The binder covers a largely hydrophobic surface on a BrnT family toxin from Nocardia, formed by the target's N-terminal tail and first helix, with strands and loops alongside. The structures and binding effects described here, however plausible, are computed rather than measured.

Target sequence: MDLVCISNVIRWIVFEFLWSDESEAHIARHNVIPSEVEEAARRPHHYYRGREDTTVLLGKTYAGRYLFVVLAEAMDGRSYVVTARDMEEIERKAYERKAR

Starting binder and first running best: SAEEYMEELRPALSGDYSAQEIGIAVFRALARKQGFRPEENIDFARELLASPELQREFLEIADAVQRRDEDRAFRLMQ

Computed backbone of the complex, before any changes:
Amino acid sequence: MDLVCISNVIRWIVFEFLWSDESEAHIARHNVIPSEVEEAARRPHHYYRGREDTTVLLGKTYAGRYLFVVLAEAMDGRSYVVTARDMEEIERKAYERKAR
Amino acid sequence: SAEEYMEELRPALSGDYSAQEIGIAVFRALARKQGFRPEENIDFARELLASPELQREFLEIADAVQRRDEDRAFRLMQ
């Protein structure tokens, strides 16, 4: 039986981000800045397992912007943002149904 | 109410949830019981990390869910 680990749970619910120049530049292509990603993670959101051990986070900024964010776990346990962009319509519907 | 908090746990009690998924459900249930809204998850996480008693309660609830002991889980959520 696998044990529940409080620190691992906290790491995925309360995202601590690892930013790099590369990741910031990448999301800037979609007109997204780090603070918007952090807002989306702090506000009600929905997340699920993505491809290749990534996590998809669906969140909304305080300004009402719907973000689709892909996260990978860094070596130190922080969340590395692989990409972030505006949601498509089907993702917004999933957010409205599931976010909390 | 305990029934409202059980809403977070019931899928984990009846589903094939991993330990991590169970922990996430327990985090949400216990946060609600402690009076935290979802946007306050950071604040609850800080209290959880600072309080051995909350950590013990967290793990007791997680154990009840892993054993599919709904009655014990309900009692812990009261």

What does F27L/R28M/A62N do to the binder?

Result: It is predicted to be harmful. Binder F27 originally rests on target V9 and I13, R28 on target R100, and A62 on target V4. The candidate has no reliable placement, but a lost ring or added polarity may outweigh relief from repulsion between the arginines.

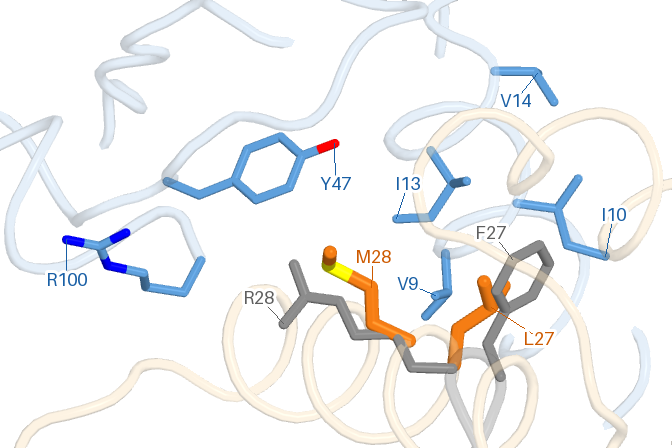
F27L/R28M near target V9, I13 and R100, with old side chains gray, new ones orange and target residues blue. In every panel, a dashed line is a polar contact in that particular model; the discussion ignores those that don't recur across predictions.

How does F27M/I42V/A62F fare?

Result: This candidate is predicted to be harmful. It alters the binder's contacts with target V9 and I13, V14, and V4, respectively. All three side chains remain hydrophobic, suggesting that shape matters, though their new positions are uncertain.

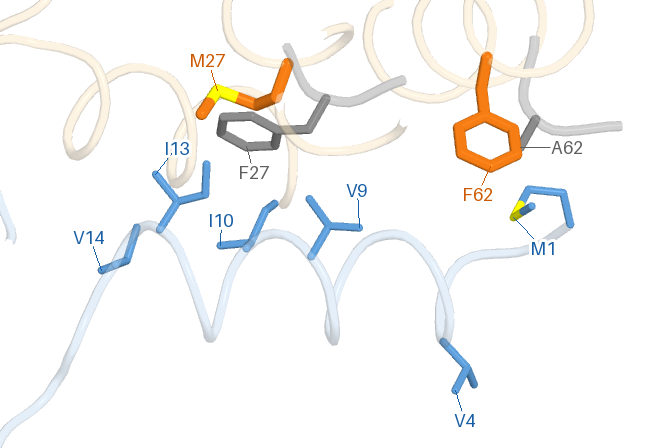
F27M/A62F beside target V4, V9 and I13.

What about R28A/I42V/Q66E?

Result: The predicted effect is harmful, with no clear binding arrangement. Binder Q66 touches target M1 and hydrogen-bonds to the backbone of D2, whose acidic side chain might repel a glutamate. The other mutations shorten side chains contacting target R100 and V14.

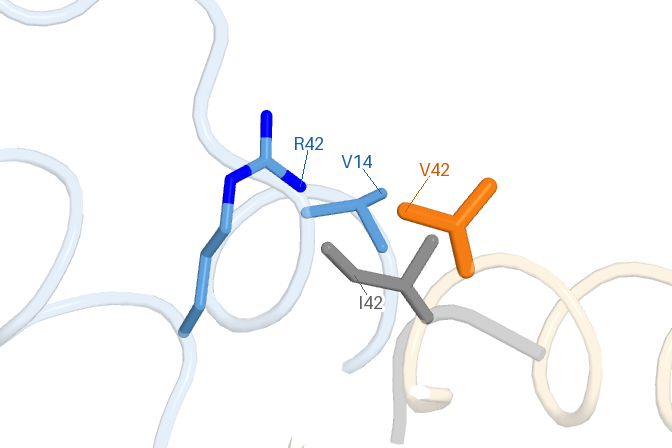
I42V with target V14 and R42.

What follows from G23M/A45W?

Result: The pair is predicted to be harmful. Binder G23 only grazes target V4 and V9, while binder A45 sits against target I10. There may be no room for bulky replacements, although no dependable structure confirms this.

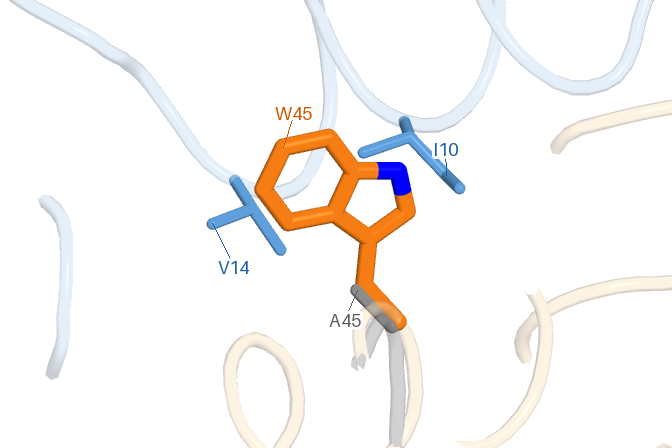
A45W overlaid on the earlier pose, near target I10 and V14.

How does I24R/Q66L compare?

Result: It is predicted to be harmful, and its docking is unresolved. Arginine brings charge where binder I24 meets target I13 and Y47, and leucine cannot make a side-chain hydrogen bond to target D2's backbone. Either could contribute.

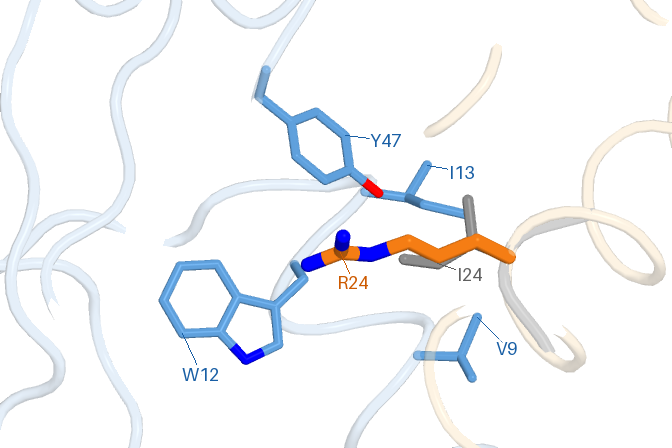
I24R on the earlier pose, beside target W12, I13 and Y47.

What happens with E8D/G23F/Q66D?

Result: Together they are predicted to be harmful. Shorter side chains may lose binder E8's salt bridge to target R100 and binder Q66's hydrogen bond, while phenylalanine could crowd target V4 and V9. The new contacts are unknown.

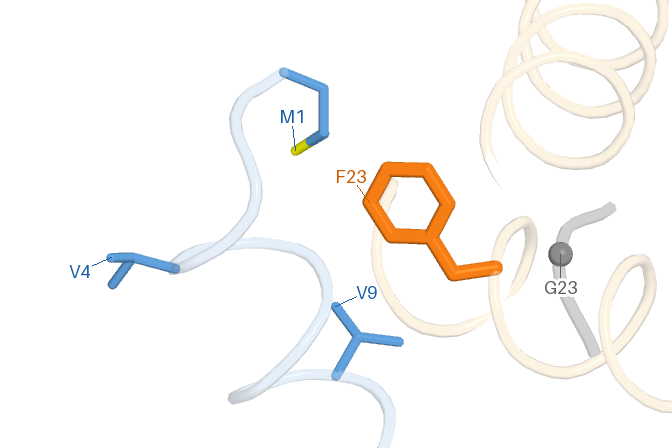
G23F among target M1, V4 and V9.

And P38D/L49F?

Result: The prediction is that it is harmful. Binder P38, in a loop, brushes target R42, and binder L49 lies against target I10. With no trustworthy new pose, these contacts do not explain the outcome.

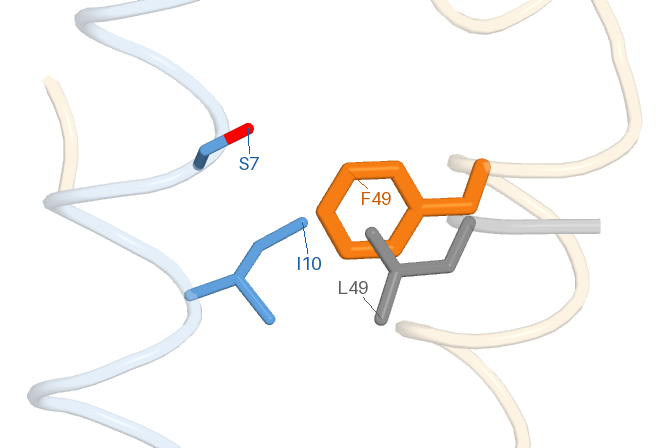
L49F near target S7 and I10.

What does Q20K/I24P/E39Q bring?

Result: This combination is predicted to be harmful and cannot be placed reliably. Binder Q20 contacts target N8, V9 and W12, hydrogen-bonding to N8's backbone, whereas binder E39 has no steady partner. Lysine may fit poorly, and proline may distort the binder's second helix.

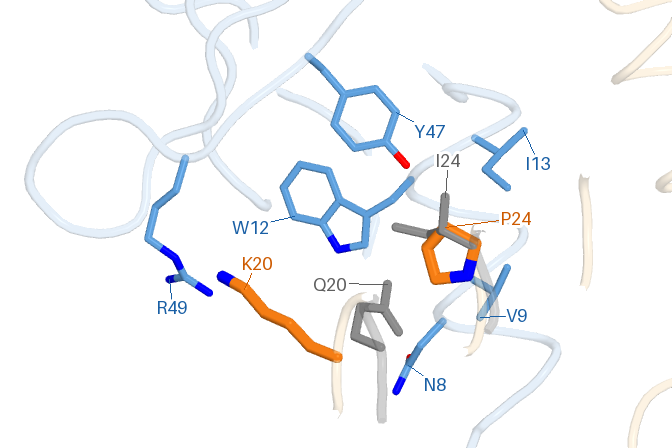
Q20K/I24P on the earlier pose, near target N8, W12 and I13.

Where does R28S/F58I/L59V stand?

Result: It is predicted to be harmful. In the binder's fourth helix, F58 covers target V4, I6 and V9, and L59 adds contact with target I6. Smaller, beta-branched residues could thin that cover or weaken the helix, but the new geometry is uncertain.

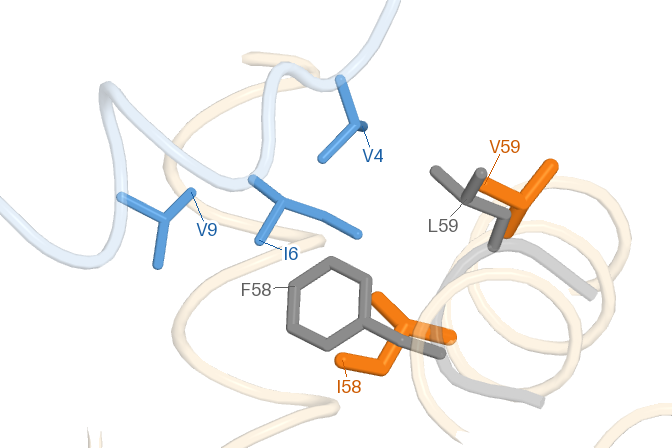
F58I/L59V on the earlier pose, with target V4, I6 and V9.

What comes of Q20L/F27Y/I42E?

Result: It is predicted to be very helpful and becomes the running best. Binder L20 gives up glutamine's hydrogen bond and contact with target W12, keeps N8 and V9, and reaches E73 and G77. Binder Y27 retains target V9 and I13, while binder E42 exchanges target V14 for I13 and F15.

Elsewhere, binder I24 moves from target Y47 to W12, binder R28 escapes the like charge of target R100, and binder E21 approaches the target's acidic D53 and E73. Better packing may underlie the gain, but no single mutation can be credited.

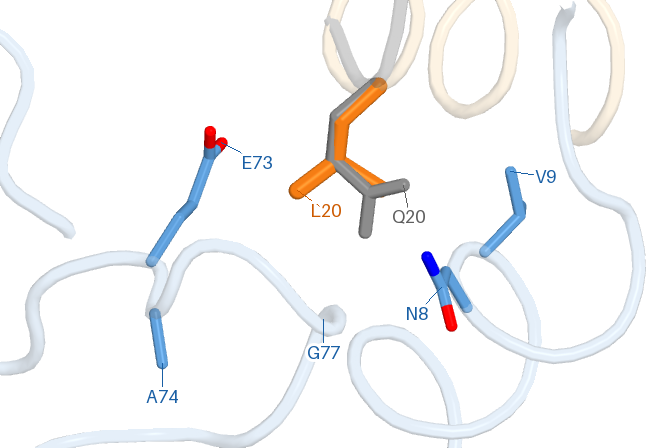
Q20L near target N8, V9, E73 and G77, with the old binder laid onto the new pose.

Carrying those mutations forward, what does E21R/E39D do?

Result: The pair is predicted to be helpful and joins the running best. Where binder E21 faces like charges, R21 forms salt bridges with target D53 and E73 and hydrogen-bonds to D53's backbone, despite the target's positive R49 nearby. Binder residue 39 touches target R100 both before and after. Charge reversal is the likelier cause, though it is not tested alone.

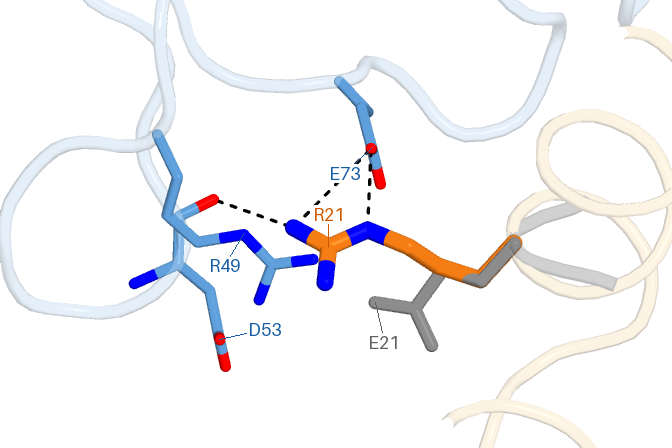
E21R with target R49, D53 and E73.

How does R21L/E42L/A62S perform?

Result: It is predicted to be strongly harmful, with no settled pose. Leucines cannot supply binder R21's salt bridges or the hydrogen bond that binder E42 now makes with target H45, and serine adds polarity against target V4. All three may contribute.

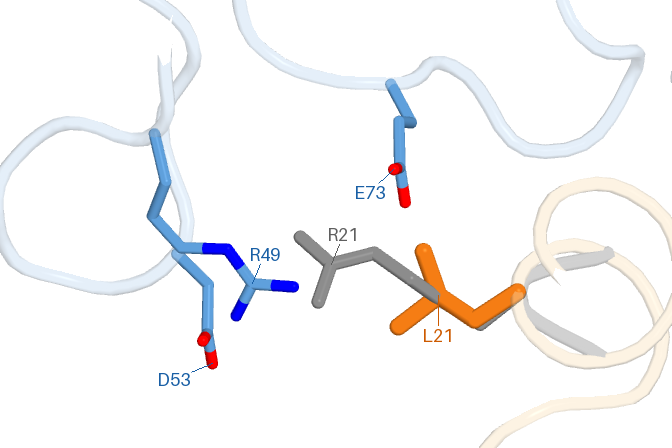
R21L on the earlier pose, beside target R49, D53 and E73.

What is the effect of A19F/I24Y/E40D?

Result: This candidate is predicted to be very harmful. Binder residue 19 trades target D2 and V4 for M1, C5 and V9. Binder Y24 keeps target W12, adds I13, F15 and Y47, and hydrogen-bonds to H45; binder residue 40 still lacks a steady partner.

The whole binder shifts, gaining some contacts but separating its L20, R21 and Y27 from their packing against target G77, E73 and V9, respectively. The larger rings may displace it from a better fit.

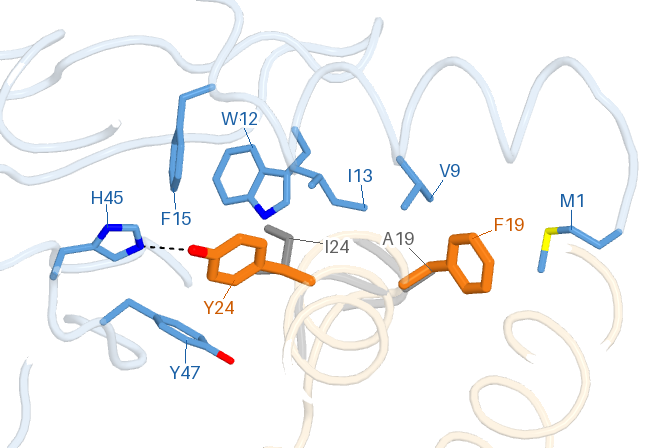
A19F/I24Y near target M1, W12, H45 and Y47, with the old binder laid onto the new pose.

What about L20D/D39T/A45G?

Result: The predicted effect is severely harmful, and the docking is unclear. Aspartate puts negative charge where binder L20 meets target V9 and E73, probably suiting neither. Glycine removes the methyl group resting on target I10, and threonine removes a negative charge beside target R100.

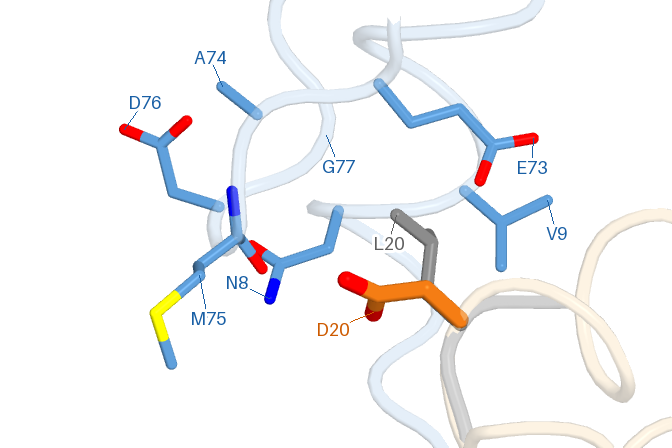
L20D on the earlier pose, near target V9, E73 and G77.

How does R21K/I24M/F58K turn out?

Result: It is predicted to be highly harmful, without a dependable structure. Binder K21 stays positive but may not reproduce arginine's bonding, and methionine alters the side chain touching target W12. Placing charge where binder F58 covers target V4 and I6 is a plausible liability.

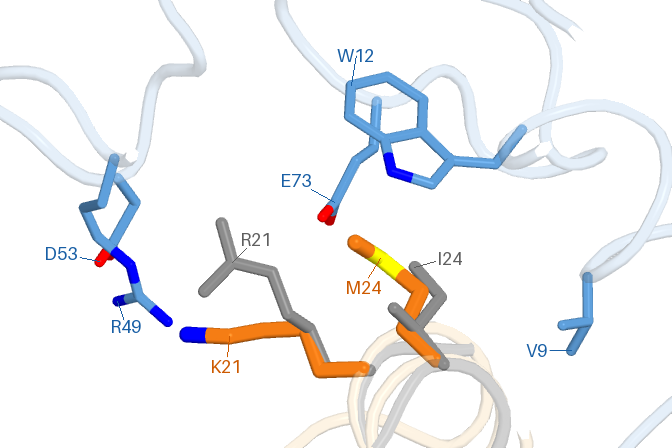
R21K/I24M on the earlier pose, with target W12, D53 and E73.

What does L20F/R21D/Q66H change?

Result: These mutations are predicted to be very harmful. Binder D21 pairs with target R49 but forfeits the bridges to D53 and E73, apparently a poor trade. Binder F20 swaps target G77 for W12, and binder H66 touches target L3 instead of M1, V4 and D2's backbone. Binder A19 and D39 also lose their contacts.

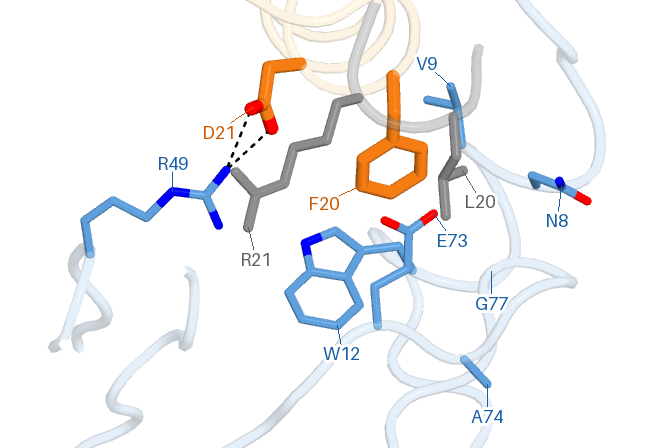
L20F/R21D beside target V9, W12, R49 and E73.

The best design overall carries Q20L/E21R/F27Y/E39D/I42E. It is predicted to bind far better than the start, with a confidently modelled interface.

Final sequence: SAEEYMEELRPALSGDYSALRIGIAVYRALARKQGFRPDENEDFARELLASPELQREFLEIADAVQRRDEDRAFRLMQ

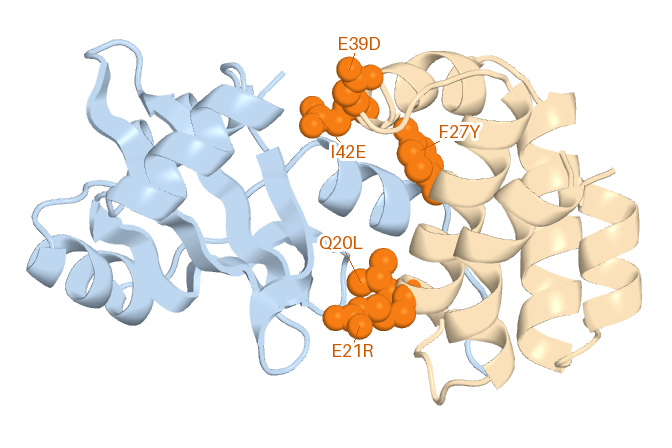
The final complex, with the target pale blue, the binder pale orange and side chains that differ from the start as orange spheres.

What does this target want from a binder?

The predictions favor closely fitted hydrophobic cover for target V4, I6, V9, I10, W12 and I13. The binder supplies it through aliphatic residues at 20, 22, 24, 48, 49 and 59, aromatic rings at 27 and 58, and small alanines at 19, 45 and 62. Around this patch, they favor arginine at binder position 21 for target D53 and E73, glutamate at 42 for target H45, and glutamine at 66 for target D2's backbone.

They disfavor bulk at binder positions 19, 23, 45 and 62, charge at 20, 24 and 58, an acid at 21, and proline within the second helix. Because every candidate combines mutations, each of these preferences remains an inference.